Interviewer: The target is the MIP18 family-like domain-containing protein from Lactobacillaceae: MDQEKLVNDILTALGRVIDPELGIDILNLGLIYDVEVNEHTALVKMTLTTMGCPLSDILEANIKKEITQIEGIDDCQVKIVWYPVWTADKISEAGKRALGLVR

The starting minibinder is: SIEDFVEYMLSLIREAAEESPEAARELADAGKDFLLDFIDNVDSPEERDRAVIAYIDFRRQIKRIL

Co-folded model of the target and the binder:
């Protein structure tokens, strides 16, 4: 289905969005909670590691930039949510290695 | 607490950065090494999660200080 391909393309695009303070992509950090596509609009539900993070505007802008380059996507809406609270176990194994948490 | 350790180390690093960027980087490296060792030695899953969160906060704030 076209929707499944679009979701996979969105996830690939999200893997190119880097948290500039940690140098890790937002997928490996576990910040993405949900991705939906409605017609030509992507909806990305995500969190941040702390409330009031000054990076929210930068990350949101970079997400929209990467996702709107996908064929079939004209618009991207990013929703920041605070529940469930982000925890360290949401970090992938690759993210843990990049942070030095796996030795 | 581990959060208190992070705030203490950050205060030292900020002060050092005003006089010696090299000293600040050395303190940041020492703080990082301590936190990673602490994480390695905590047995409780809940305490480890808390320590990893503190470590991430430390990394973010060091990046802001440079």
């Amino acid at each position: 289905m076209d929707q499944e391909k679009l979701v996979n393309d969105i996830l690939t695009a999200l893997g190119r969005v880097i948290d500039p303070e940690l140098g890790i992509d937002i997928l490996n950090l576990g910040l993405i909670y949900d991705v939906e596509v409605n017609e030509h609009t992507a909806l990305v539900k995500m969190t941040l590691t702390t409330m009031g993070c000054p990076l929210s505007d930068i990350l949101e802008a970079n997400i929209k930039k990467e996702i709107t380059q996908i064929e079939g996507i004209d618009d991207c809406q990013v929703k920041i949510v605070w529940y469930p609270v982000w925890t360290a176990d949401k970090i992938s194994e690759a993210g843990k290695r990049a942070l030095g948490l796996v030795r | 607490s581990i959060e208190d350790f992070v705030e203490y180390m950050l205060s030292l690093i900020r002060e050092a950065a005003e006089e010696s960027p090299e000293a600040a980087r050395e303190l940041a490296d020492a703080g990082k090494d301590f936190l990673l060792d602490f994480i390695d030695n905590v047995d409780s899953p809940e305490e480890r999660d808390r320590a990893v969160i503190a470590y991430i906060d430390f990394r973010r704030q060091i990046k802001r200080i440079l």

Designer: Every structure and binding outcome here is predicted by computation rather than measured.

Interviewer: The first step edits binder helix 3 with I56V/R64I. Ile56 rests against target Leu22 and Trp86, while Arg64 lies along target Glu21 and forms a salt bridge with it. What happens?

Designer: Predicted affinity decreases sharply, so the starting design remains the template, the one we build on. The binder cannot be placed reliably. A smaller hydrophobic side chain or the lost charge pair could be responsible.

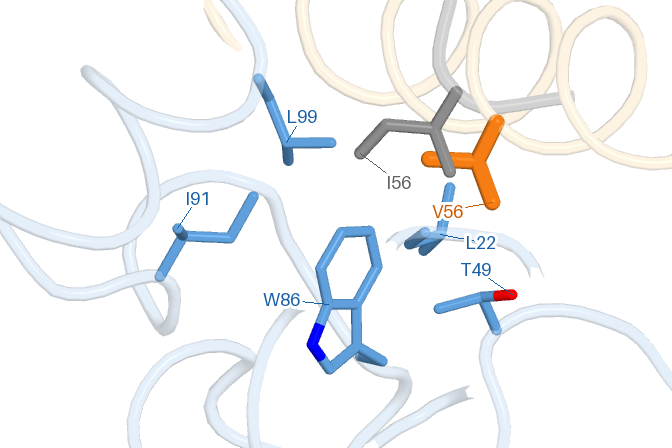
I56V near target Leu22, Trp86 and Leu99, with the old side chain gray, the new one orange and target residues blue. Only one of the repeated predictions is pictured each time, with dashes for its possible hydrogen bonds; some don't hold up in repeat predictions, and the text doesn't count them.

Interviewer: What about L36Q in helix 2? Leu36 only grazes target Leu99, Gly100, Leu101 and Arg103.

Designer: It scores about level with the template and is not kept. Gln36 hydrogen-bonds to the backbone of target Gly100, but binder Val52 loses contact with target Leu101, so the changes may cancel.

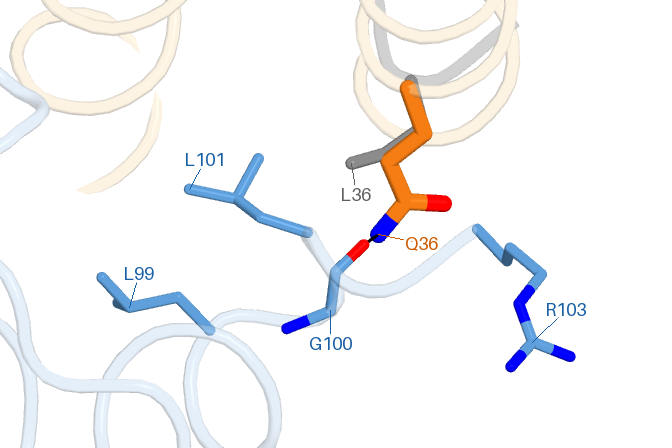
L36Q beside target Leu99, Gly100, Leu101 and Arg103.

Interviewer: And R64N alone, at the arginine paired with target Glu21?

Designer: That is a far poorer predicted binder, with no dependable binding arrangement. Asparagine is short and neutral, which suggests that arginine's reach and positive charge matter at this acidic loop.

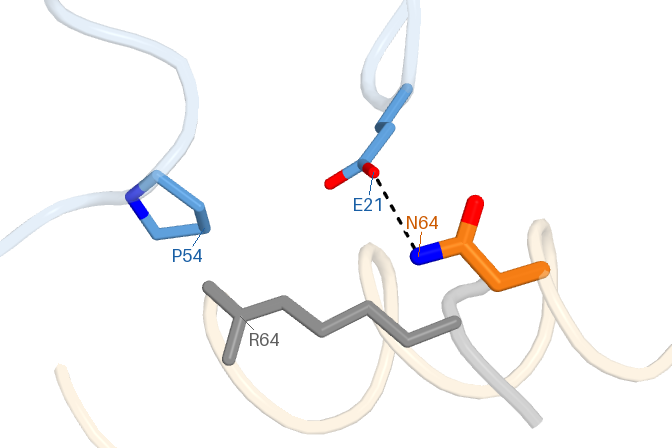
R64N near target Glu21 and Pro54.

Interviewer: I39Y changes a helix 2 residue that just brushes target Leu101. How does it fare?

Designer: Predicted affinity is essentially unchanged, and the template stays. Tyr39 lies against target Leu101 and Arg103, and the backbones of binder Tyr39 and Val42 hydrogen-bond to that arginine. However, binder Arg48 also comes close to it, and repulsion may offset the gains.

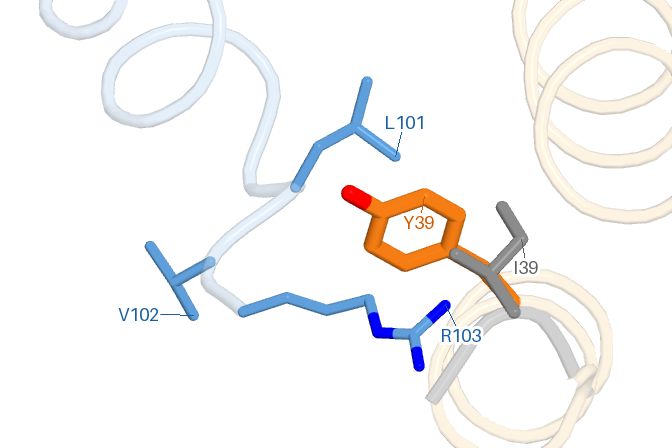
I39Y beside target Leu101, Val102 and Arg103.

Interviewer: What of I39M/R64D, changing both the light contact with target Leu101 and the bridge to target Glu21?

Designer: It scores far below the template, and its position on the target is uncertain. Aspartate would probably repel Glu21. That fits the asparagine result, though methionine's share is not isolated.

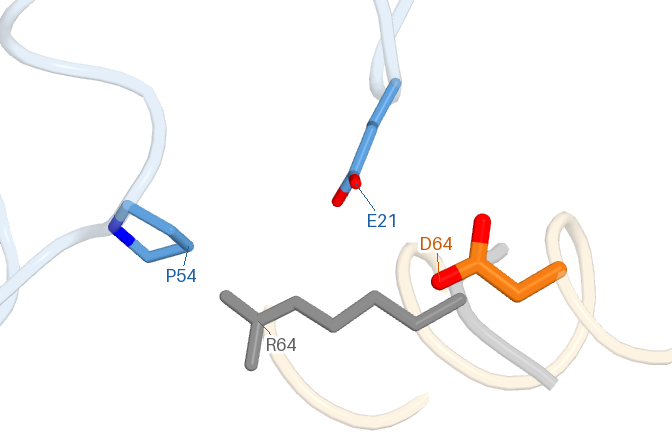
R64D near target Glu21 and Pro54.

Interviewer: Next is I56L, at the isoleucine touching target Leu22 and Trp86.

Designer: Predicted affinity increases, and this becomes the template. Leu56 keeps those partners and adds target Leu99, while binder Ile53 reaches target Trp86. Binder Tyr55 stops packing against Leu99, and binder Arg60 loses its hydrogen bond to target Thr49. Leucine branches farther from the backbone, which may suit both this hydrophobic patch and the helix.

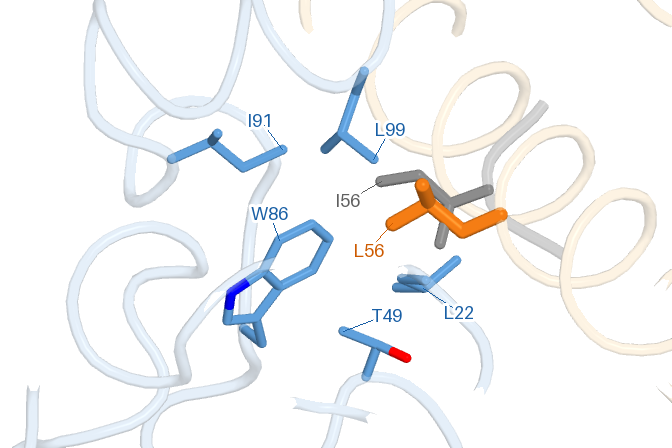
I56L among target Leu22, Trp86, Ile91 and Leu99.

Interviewer: In helix 3, Asp49 touches target Thr87 and hydrogen-bonds to the backbone of target Ala88. What does D49N do?

Designer: It gives a better predicted binder and is carried forward. Asn49 makes the same contacts, so they do not explain the gain, though removing a negative charge near target Asp89 may help. Elsewhere, binder Arg60 regains its bond to target Thr49, and binder Arg64 loses its packing against target Glu21.

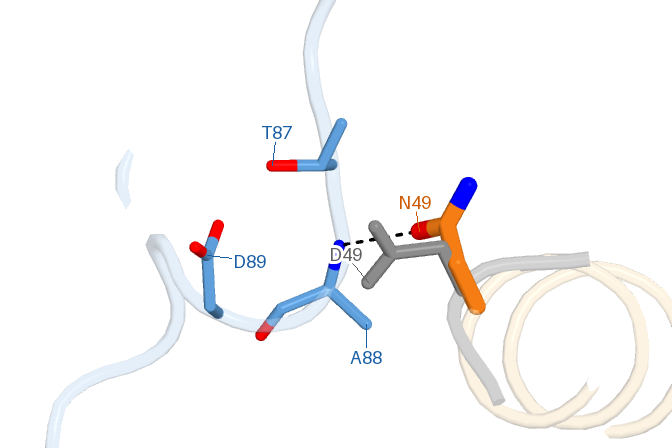
D49N beside target Thr87, Ala88 and Asp89.

Interviewer: How about L56V, where leucine meets target Leu22, Trp86 and Leu99?

Designer: Predicted affinity decreases steeply. Val56 retains only Leu22, and binder Ile53 loses Trp86 too. Valine seems too short to span the patch, so it may also have contributed in the first step.

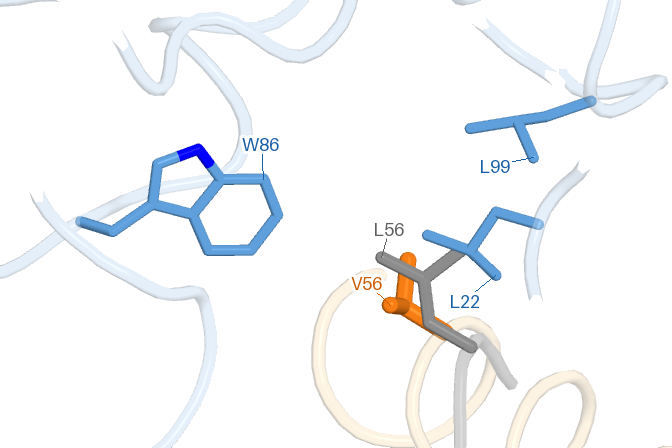
L56V facing target Leu22, Trp86 and Leu99.

Interviewer: Its neighbor Tyr55 hydrogen-bonds to the backbone of target Leu99 and leans on target Leu101. What follows from Y55N?

Designer: The design scores far below the template, and no reliable complex emerges. Asparagine can form hydrogen bonds, but probably lacks the reach and packing surface that the ring supplies.

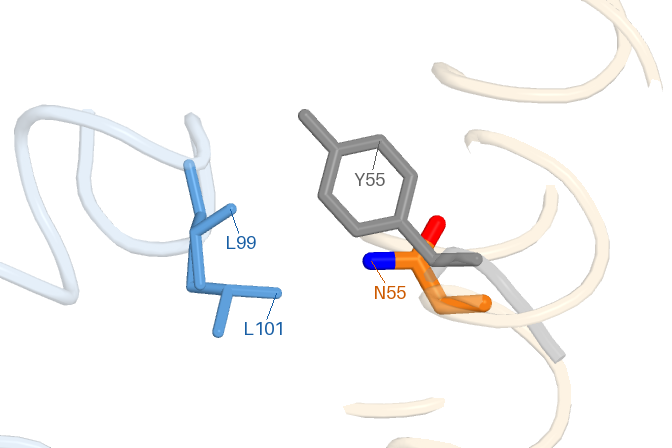
Y55N near target Leu99 and Leu101.

Interviewer: Now D40Y/R60F. Asp40, in helix 2, pairs with target Arg103. Arg60, in helix 3, forms salt bridges with target Asp19 and Glu21, touches Glu21 and Leu22, and hydrogen-bonds to Thr49.

Designer: This is a much poorer predicted binder, without a trustworthy placement. Neutral aromatic rings cannot replace those salt bridges, a plausible cause, but neither edit can be singled out.

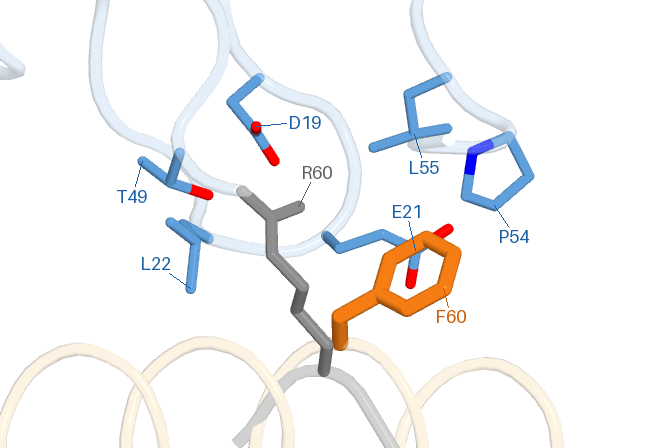
R60F near target Asp19, Glu21, Leu22 and Thr49.

Interviewer: And A23R/K63S? Ala23, in helix 2, has no lasting target contact, while Lys63, in helix 3, lies against target Glu21.

Designer: It scores above the template, and both edits are kept. Arg23 makes no consistent contact either, Ser63 still touches Glu21, and binder Ile53 loses target Trp86. These contacts do not explain the gain or show which edit provides it.

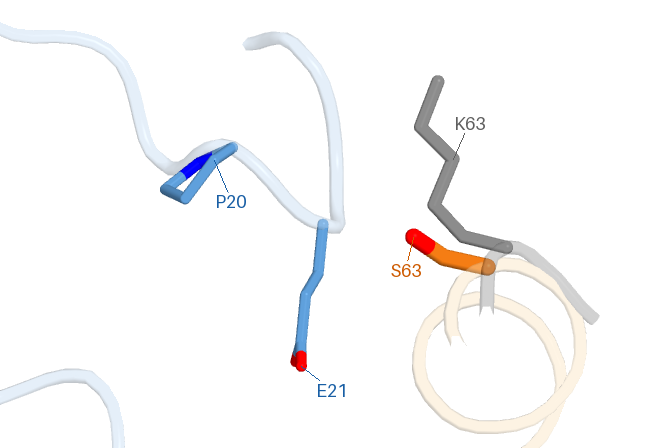
K63S beside target Pro20 and Glu21.

Interviewer: What does L56F do at the leucine contacting target Leu22, Trp86 and Leu99?

Designer: Predicted affinity decreases, so leucine stays. Phe56 keeps those partners and adds target Leu29, Thr49 and Ile91. Yet binder Leu36 loses target Leu101, and binder Arg59 loses its bond to the target Leu99 backbone. The larger ring may wedge neighboring parts of the interface apart.

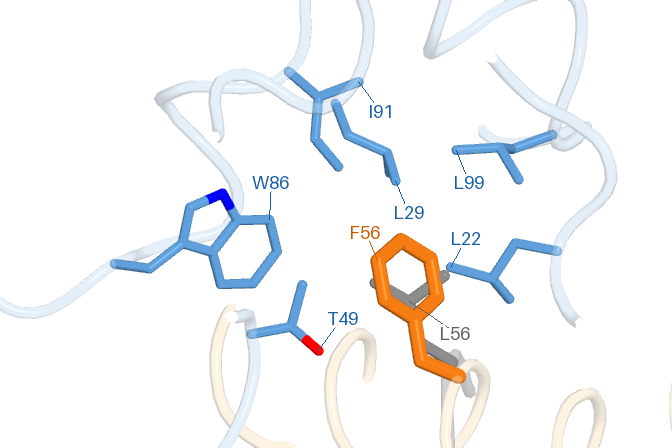
L56F among target Leu22, Leu29, Thr49, Trp86, Ile91 and Leu99.

Interviewer: Then R60V by itself, replacing the arginine that engages target Asp19, Glu21, Leu22 and Thr49?

Designer: That scores far below the template. Val60 still touches Glu21 and Leu22, but the salt bridges and hydrogen bond disappear. Binder Ile39 and Leu56 also lose target Leu101 and Leu22, respectively. Nonpolar contact apparently cannot substitute for a long, charged side chain at this loop.

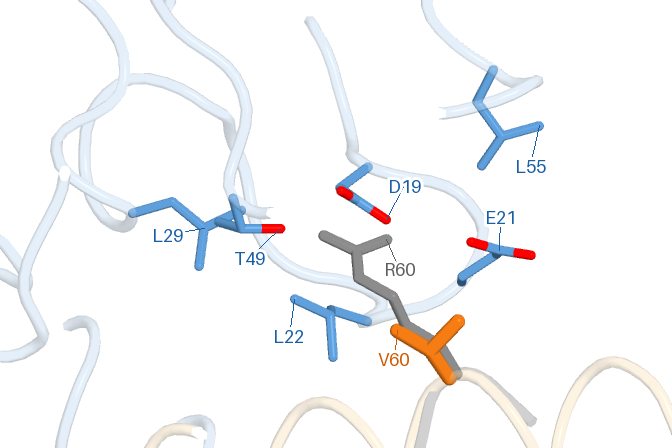
R60V near target Asp19, Glu21, Leu22 and Thr49.

Interviewer: The adjacent binder Arg59 hydrogen-bonds to the target backbone at Leu22 and Leu99. How does R59L compare?

Designer: Predicted affinity holds about steady, and the template keeps arginine. Leu59 gives up those bonds but nestles against Leu22, while binder Ile53 regains target Trp86. Hydrophobic contact may compensate here, where there is no salt bridge to lose.

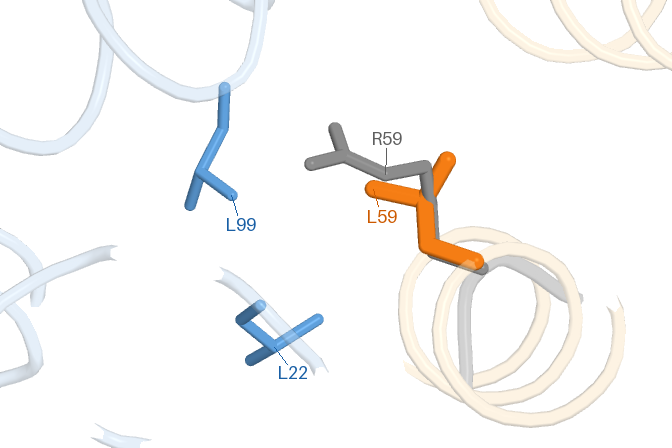
R59L beside target Leu22 and Leu99.

Interviewer: What about V52P? Val52, in helix 3, sits against target Ala88 and Leu101.

Designer: The result is a far poorer predicted binder. Pro52 keeps only Ala88. Binder Ile39 loses target Leu101, and binder Asn49 and Arg59 lose their bonds to target Ala88 and Leu22. Proline lacks a backbone amide hydrogen and probably distorts the helix, which would explain such scattered losses.

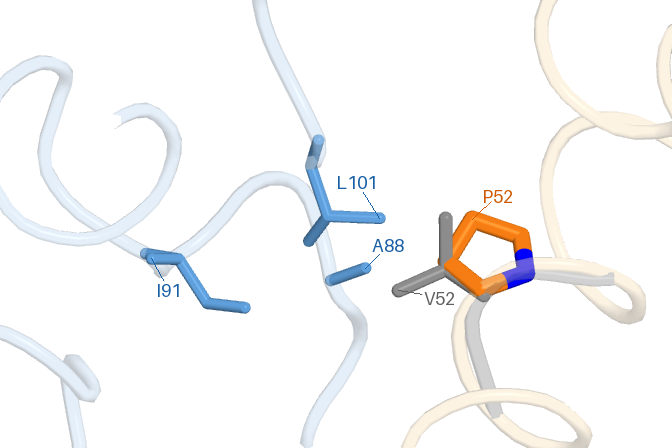
V52P near target Ala88, Ile91 and Leu101.

Interviewer: N49D restores aspartate where asparagine touches target Thr87 and bonds to the target Ala88 backbone. What happens?

Designer: Predicted affinity decreases, so Asn49 stays. Again the contacts are the same and offer no explanation. Both directions of the swap favor the neutral amide, consistent with a cost for negative charge here.

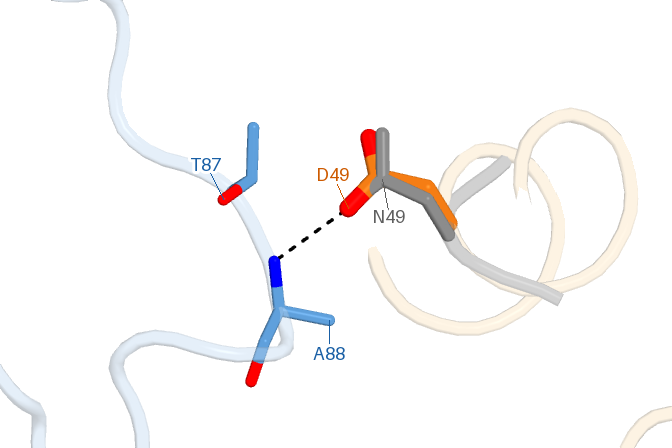
N49D beside target Thr87 and Ala88.

Interviewer: And V52I, at the valine touching target Ala88 and Leu101?

Designer: It scores about the same as the template and is not adopted. Ile52 has the same partners, suggesting that the extra carbon fits but adds little.

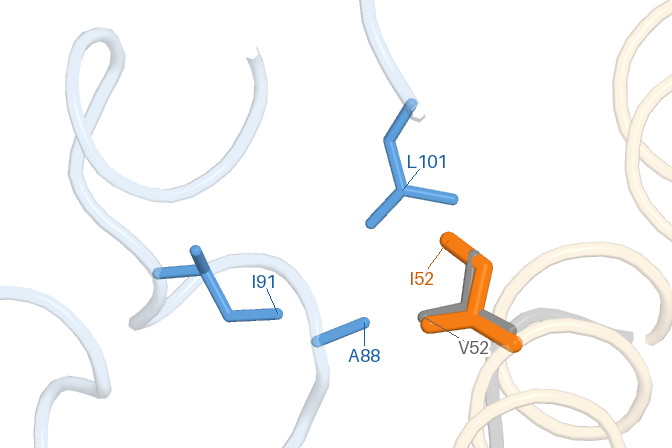
V52I near target Ala88, Ile91 and Leu101.

Interviewer: Which design is best overall?

Designer: The one carrying A23R/D49N/I56L/K63S, a far better predicted binder than the start, with a confidently modelled interface: SIEDFVEYMLSLIREAAEESPERARELADAGKDFLLDFIDNVDSPEERNRAVIAYLDFRRQISRIL

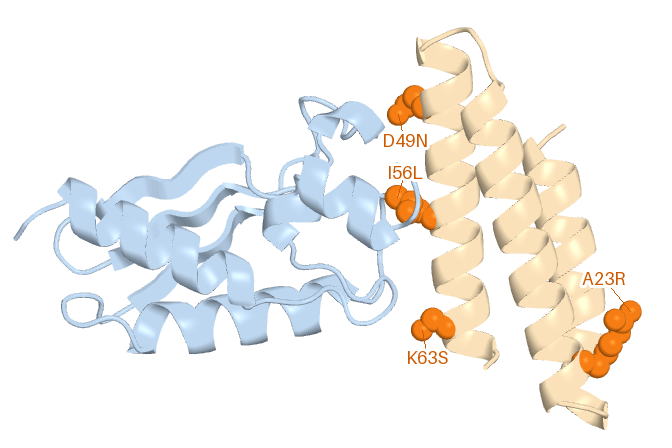
The final complex, with the target pale blue, the binder pale orange and side chains that differ from the start as orange spheres.

Interviewer: So what does this target want from a binder?

Designer: The predictions favor an interface carried by helix 3. Long, positive side chains at binder Arg60 and Arg64 meet the target's acidic loop, home to Asp19 and Glu21. Binder position 56 favors leucine over isoleucine, valine or phenylalanine against target Leu22, Trp86 and Leu99.

Binder Tyr55 supplies a ring for target Leu101 and a hydrogen bond to the target Leu99 backbone. Near target Ala88, binder position 52 accepts valine or isoleucine, and position 49 favors neutral asparagine. Binder positions 36, 39 and 59 appear more tolerant, while Arg23 and Ser63 are supported only as a pair.

The predictions argue against removing the charge at binder position 60 or 64, losing the ring at 55, shrinking or enlarging 56, and placing proline at 52 or aspartate at 49.